Designing a minibinder against a bacterial AraC family transcriptional regulator

Target sequence: MSDITSSSLDESFIQKTIKTVEEHIENPQFSVEELSSIIGMSRSNLYNKLMSITGSSPSEFIRIIRLKKSLKLLEKTQMTVAEVAYKVGFNTPKIFTHYFKEEYKMTPTEYRKQKEQSPQS

Starting binder sequence: QQRRERYVRREEQKILRYAQSIGIDREQFMEALREELEARRESEEEDDDDDDDDDDDDDDDDDDDDDNLKRYLRIMRRLLWLFLLDYLEKKRKQ

In silico complex, binder last:
């Protein structure tokens, strides 16, 4: 039986860090600096730990969470792309669309269209 | 040489155990990984990141000159991370 305790320690850190990002997700000024401060780690230590666990820098970590949240808003609401961008903490819709395209290989509008199997979107 | 392979295998097992603990069995994970590796092969700049950790061995002396193994683990970790995000989202609500 594998050691759940080791897995739990990494899981506990990741869940705490996700929760922290989610609690501040709408704030476009929430940054790696603030995340590290709240978690109680230096920026270097945060980088190393997130990279070793998730393969992502802290900036990527925050951005991926924002982008994942935006998928839900695009599917479940009639918010405009701009409204979604602001709701998940991007400074501008242009920046949001850029990173959304990088991550999912399509624009937010294209994503919404792809999910439009139901006529309610 | 063999140390690099043992390190990678060890890390793979940790990642797979964690995936299992959140409901992603090994076959599911490896299929998603294969698809991701294939997608990355076709479309990108290999070595889009020139990490210079050539001589910084902190704990273990796994000075792998084999960037493929390091890249492989990074992709596996990121895939696990995406599954973990999805798992936590579903656990709270859809």
């Amino acid at each position: 039986m594998s050691d759940i305790t080791s897995s739990s320690l990494d899981e506990s850190f990741i869940q705490k860090t996700i929760k922290t990002v989610e609690e501040h997700i709408e704030n476009p000024q929430f940054s790696v600096e603030e995340l590290s401060s709240i978690i109680g780690m230096s920026r270097s230590n945060l980088y190393n730990k997130l990279m070793s666990i998730t393969g992502s820098s802290p900036s990527e970590f925050i951005r991926i969470i924002r982008l994942k949240k935006s998928l839900k808003l695009l599917e479940k609401t009639q918010m405009t792309v701009a409204e979604v961008a602001y709701k998940v903490g991007f400074n501008t819709p242009k920046i949001f669309t850029h990173y959304f395209k990088e991550e999912y290989k399509m624009t937010p509008t294209e994503y919404r269209k792809q999910k439009e199997q139901s006529p309610q979107s | 040489q063999q140390r690099r392979e043992r390190y990678v295998r060890r890390e793979e097992q940790k990642i797979l155990r964690y995936a299992q603990s959140i409901g992603i069995d090994r076959e599911q994970f490896m299929e998603a990984l294969r698809e991701e590796l294939e997608a990355r092969r076709e479309s990108e700049e290999e070595d889009d990141d020139d990490d210079d950790d050539d001589d910084d061995d902190d704990d273990d002396d796994d000075d792998d000159d084999d960037d493929n193994l390091k890249r492989y683990l990074r992709i596996m970790r990121r895939l696990l991370w995406l599954f973990l995000l999805d798992y936590l989202e579903k656990k709270r609500k859809q």

All structures and outcomes here come from computational prediction, and none has been confirmed by experiment.

Round 1 mutates the binder's tyrosine 18 to alanine, arginine 74 to valine and arginine 78 to alanine. The variant scores below the starting design, which remains the parent. In the parent, Arg74 rests on target Gly55, while Arg78 lies against target Ile64 and forms a salt bridge with Glu103. The variant cannot be placed reliably on the target, so its contacts offer no explanation.

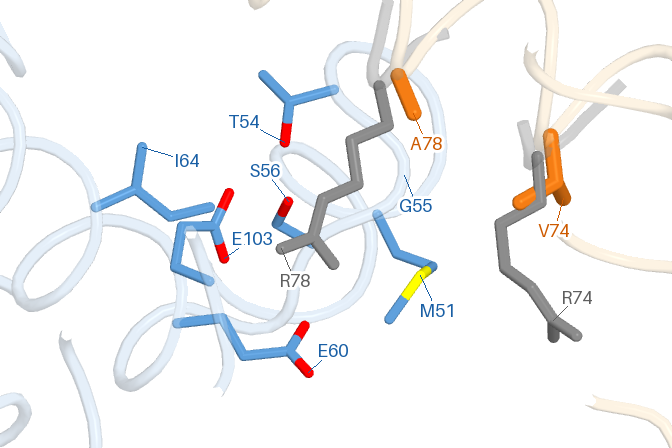
Arginine 78 to alanine and arginine 74 to valine, overlaid on the parent's pose near target Gly55, Ile64 and Glu103, with old side chains gray, new ones orange and target residues blue. Here and below, any dashes link polar atoms that lie close in one sampled model; the description keeps to bonds found in a majority of the models.

Round 2 changes aspartate 54 to methionine, tryptophan 81 to phenylalanine and leucine 88 to phenylalanine. This is a far better predicted binder and becomes the parent. Phe81 occupies the largely hydrophobic patch of target Ile18, Thr54, Phe61, Ile64 and Ile65, giving up the tryptophan's contact with Ile14. Where Leu88 met only target Gln15, Phe88 also covers Glu11, Ile14 and Ile18. Binder Arg78 trades target Glu103 for hydrogen bonds to Gly55 and Ser56, and binder Met54 makes no lasting contact. The two rings probably account for the gain, though this round cannot separate them.

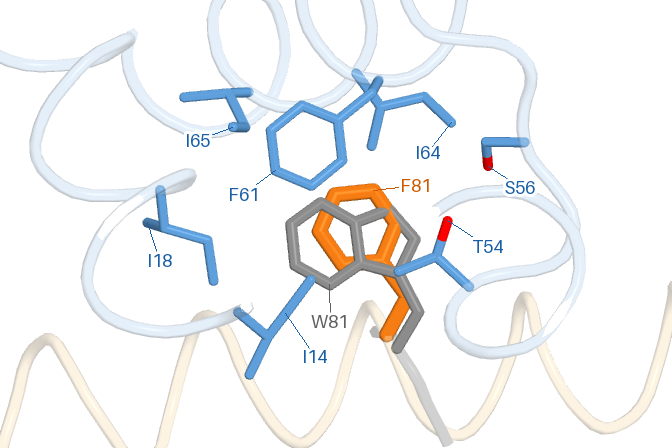
Tryptophan 81 to phenylalanine, among target Ile14, Ile18, Thr54, Phe61, Ile64 and Ile65.

Round 3 mutates arginine 74 to threonine, phenylalanine 81 to valine and arginine 92 to glutamine. Predicted affinity is much lower. Val81 falls short of target Ile18 and Ile65, Thr74 leaves target Gly55, and Gln92 cannot keep the salt bridge to target Glu22. The binder also shifts, losing hydrogen bonds from its Arg77 and Arg78. An underfilled hydrophobic patch is one likely cause among several.

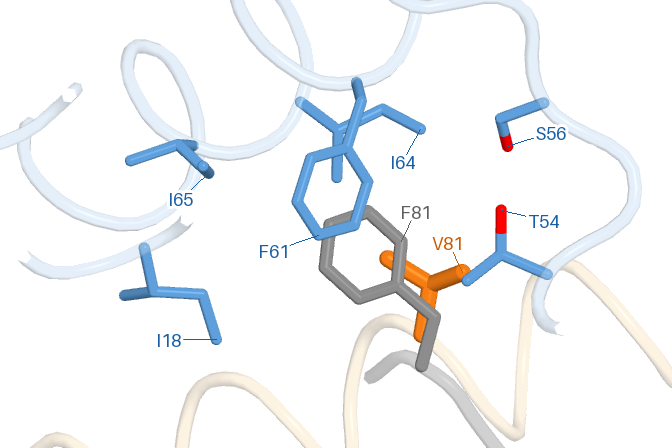
Phenylalanine 81 to valine, with target Ile18, Thr54, Phe61, Ile64 and Ile65.

Round 4 changes only arginine 77 to methionine and gives a poorer predicted binder. Methionine still lies along target Ser52 to Gly55, but its side chain cannot donate the hydrogen bond that arginine makes to the Ser52 backbone. Binder Arg78 also turns from target Gly55 and Ser56 to Glu103. This stretch of the target appears to need polar partners as well as cover.

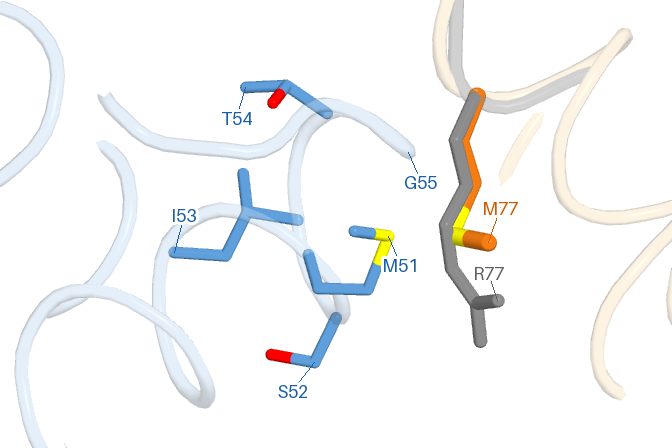
Arginine 77 to methionine, beside target Ser52, Ile53, Thr54 and Gly55.

Round 5 combines arginine 74 to lysine, arginine 78 to alanine and arginine 92 to leucine, and scores below the parent. Arg78 had hydrogen bonds to target Thr54, Gly55 and Ser56, a salt bridge to Glu60 and contact with Ile64, whereas alanine only grazes Thr54. Lys74 loosens from target Gly55, and Leu92 has no charge to pair with target Glu22. Any of these losses could contribute.

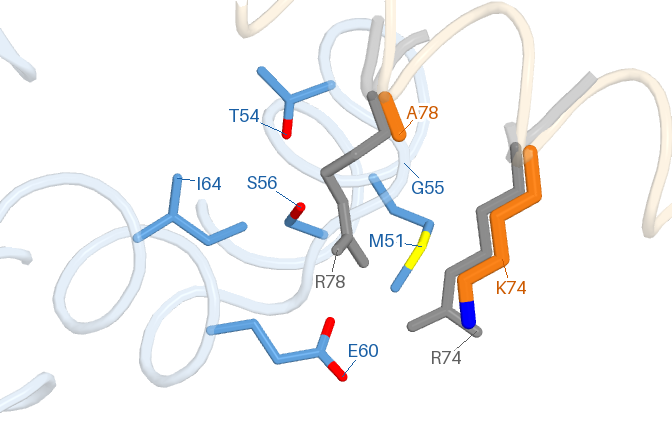
Arginine 78 to alanine and arginine 74 to lysine, near target Thr54, Gly55, Ser56 and Glu60.

Round 6, leucine 85 to glutamate, is predicted to destabilize the complex greatly. Leu85 sits against target Ile18, Ile65 and Lys68. Glutamate forms salt bridges with target Lys68 and Lys69, but loses Ile65 and brings its charge close to Glu22. The new ion pairs apparently cannot repay that repulsion and the cost of putting a carboxylate on a hydrophobic surface.

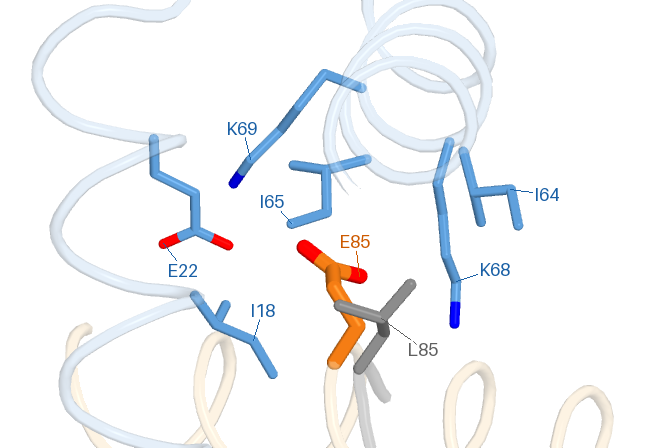
Leucine 85 to glutamate, with target Ile18, Glu22, Ile65, Lys68 and Lys69.

Round 7 mutates alanine 39 to arginine, aspartate 49 to proline and arginine 74 to lysine. Predicted affinity is about unchanged, and the parent is kept. Arg39, on the binder's second helix, newly reaches target Lys105, Pro49 sits in a loop off the interface, and Lys74 preserves the contact with target Gly55. Another long, basic side chain seems acceptable at binder position 74.

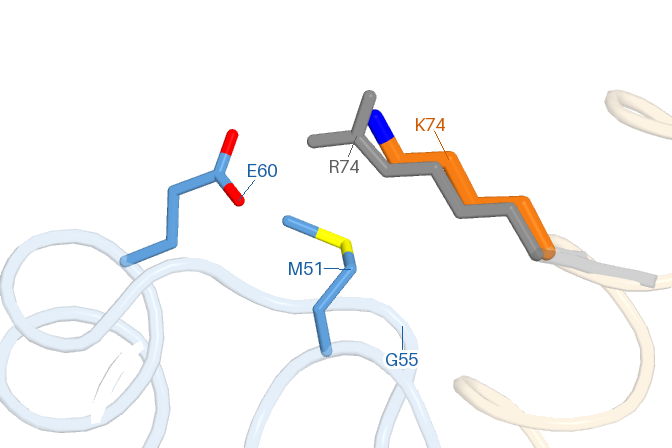
Arginine 74 to lysine, near target Met51, Gly55 and Glu60.

Round 8 changes phenylalanine 81 to alanine, which scores far below the parent. The methyl group reaches only target Thr54 and leaves Ile18, Phe61, Ile64 and Ile65 without the ring they touched. As a lone mutation, it suggests that filling this patch is central to the interface.

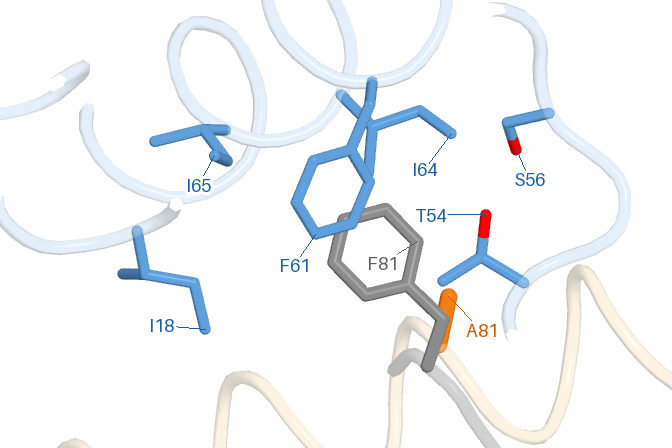
Phenylalanine 81 to alanine, facing target Ile18, Thr54, Phe61, Ile64 and Ile65.

Round 9 brings together leucine 85 to methionine, aspartate 86 to tryptophan and arginine 92 to histidine. The result is a poorer predicted binder. Met85 loses target Ile65, Trp86 gives up the salt bridge to target Lys68 without finding a stable partner, and His92 gives up the one to target Glu22. The binder moves as well, and the effects cannot be untangled.

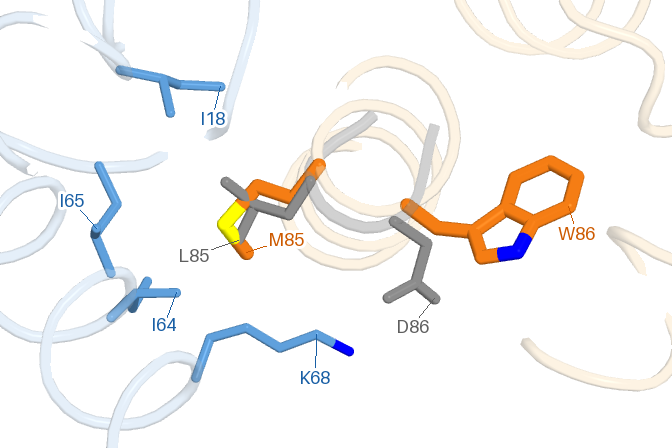
Leucine 85 to methionine and aspartate 86 to tryptophan, by target Ile18, Ile65 and Lys68.

Round 10 returns phenylalanine 81 to tryptophan, and predicted affinity is much lower. Tryptophan touches everything phenylalanine does and adds target Ile14, but the binder shifts and its Arg78 loses the hydrogen bonds to target Gly55 and Ser56. The larger ring probably keeps the helix from seating well. This reversal isolates one mutation from round 2 and supports a share of that gain for Phe81.

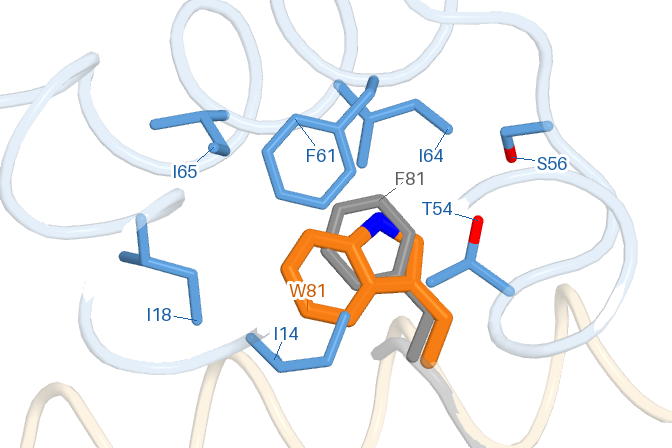
Phenylalanine 81 to tryptophan, among target Ile14, Ile18, Thr54, Phe61, Ile64 and Ile65.

Round 11, arginine 78 to lysine, scores about level with the parent and is not carried forward. Despite a shift in pose, lysine keeps the backbone-to-backbone hydrogen bond with target Thr54 and the contact with Ile64. It pairs with target Glu103 in place of Glu60 and drops the bonds to Gly55 and Ser56, so those bonds seem dispensable in themselves.

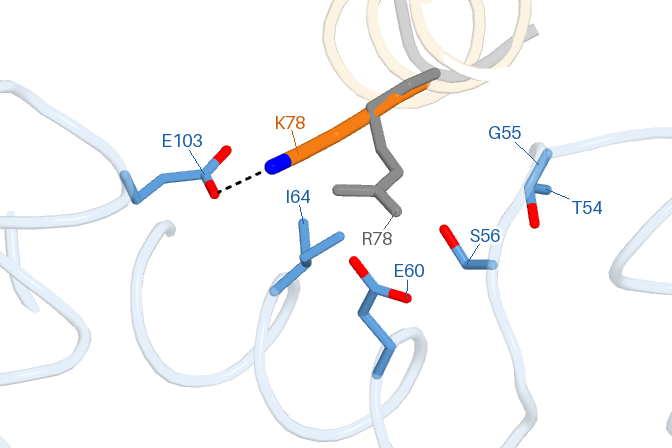
Arginine 78 to lysine, with target Thr54, Glu60, Ile64 and Glu103.

Round 12 changes tyrosine 18 to phenylalanine on the binder's first helix. The mutation is predicted to stabilize the complex, and the variant becomes the parent. Tyrosine only brushed target Asp10, Glu11, Ile14 and Ile53, whereas phenylalanine settles against Asp10, Glu11 and Ile53. Without a hydroxyl to accommodate, the ring can plausibly lie closer to the surface.

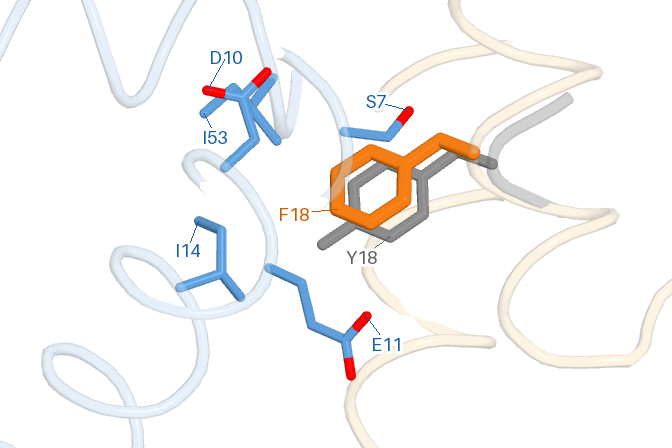
Tyrosine 18 to phenylalanine, beside target Asp10, Glu11, Ile14 and Ile53.

Round 13 mutates aspartate 48 to lysine. Predicted affinity stays about the same, and the parent stands. Neither side chain engages the target from this binder loop, which may be why reversing the charge matters so little.

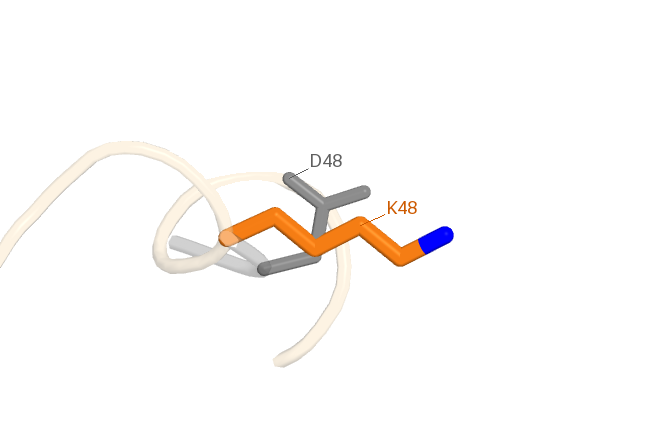
Aspartate 48 to lysine, with the parent overlaid on the variant's pose and no target residue near enough to draw.

Round 14 changes glutamine 2 to alanine, leucine 16 to valine and arginine 78 to lysine, giving a comparable predicted binder that is not retained. Binder positions 2 and 16 stay off the interface. Lys78 holds the backbone bond to target Thr54 and the salt bridge to Glu60 while resting on Gly55, again suggesting that lysine can stand in here.

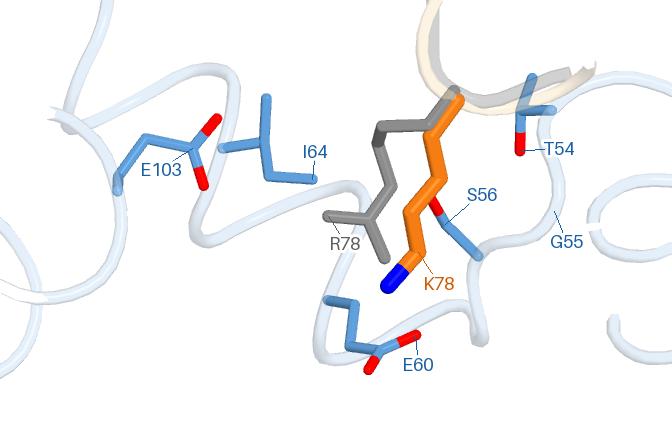
Arginine 78 to lysine, near target Thr54, Gly55, Ser56 and Glu60.

Round 15 mutates arginine 74 to isoleucine, arginine 77 to aspartate and lysine 93 to phenylalanine. It scores far below the parent. In this parent, Arg74 bonds to the backbone of target Gly55 and pairs with Glu60, and isoleucine does neither. Asp77 loses the hydrogen bond to target Ser52 and touches only Thr54. The binder shifts, and even the backbone bond from its Arg78 to target Thr54 breaks. Binder position 93 has no lasting contact either way, so the lost arginines are the likelier cause.

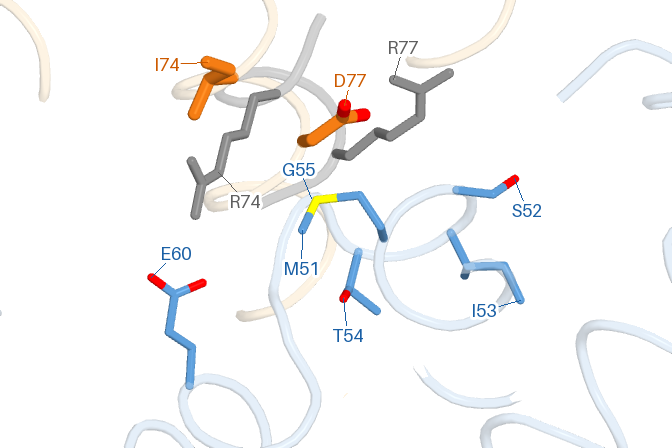
Arginine 77 to aspartate and arginine 74 to isoleucine, with target Ser52, Thr54, Gly55 and Glu60.

Round 16, arginine 78 to glutamine, leaves predicted affinity about where it was, and the parent is kept. Glutamine retains hydrogen bonds to the backbone of target Thr54 and Gly55 but loses Ser56, Glu60 and Ile64. A positive charge therefore seems optional at this position.

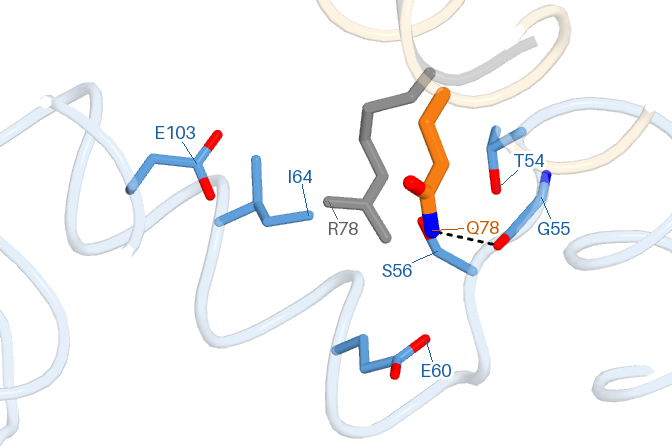
Arginine 78 to glutamine, beside target Thr54, Gly55, Ser56, Glu60 and Ile64.

The best design overall comes from round 12 and is a far better predicted binder than the start, with a confidently modelled interface. It carries tyrosine 18 to phenylalanine, aspartate 54 to methionine, tryptophan 81 to phenylalanine and leucine 88 to phenylalanine.

Final binder sequence: QQRRERYVRREEQKILRFAQSIGIDREQFMEALREELEARRESEEEDDDDDDDMDDDDDDDDDDDDDNLKRYLRIMRRLLFLFLLDYFEKKRKQ

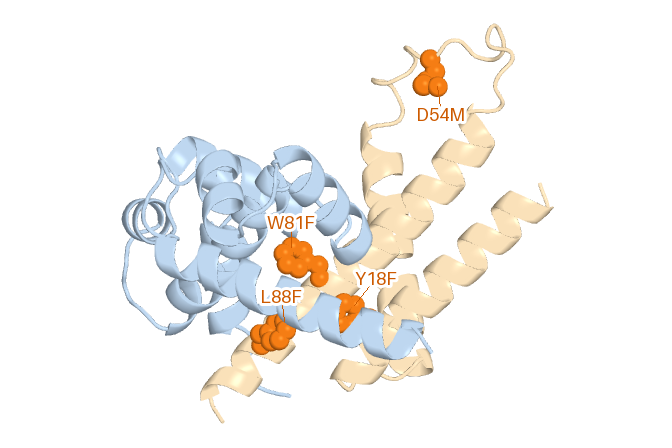
The final complex, with the target pale blue, the binder pale orange and side chains that differ from the start as orange spheres.

The predictions favor a binder whose third helix lays a hydrophobic face across target Ile14, Ile18, Phe61, Ile64 and Ile65. Binder position 81 does best with phenylalanine, with alanine apparently too small and tryptophan too bulky, and position 85 prefers leucine to a negative charge. Binder Phe88 extends this face, although it is never tested alone, and Phe18 adds contact from the first helix.

Around that core, the predictions favor long polar side chains on the binder: Arg77 for the backbone of target Ser52, probably a basic residue at 74 near target Gly55 and Glu60, and arginine, lysine or glutamine at 78. Binder Asp86, Glu89 and Arg92 complement target Lys68, Lys72 and Glu22, respectively, though no round isolates their worth. The changes to avoid are resizing the ring at 81, charging the hydrophobic face and stripping the flanking hydrogen bond donors, while mutations away from the interface appear to matter little.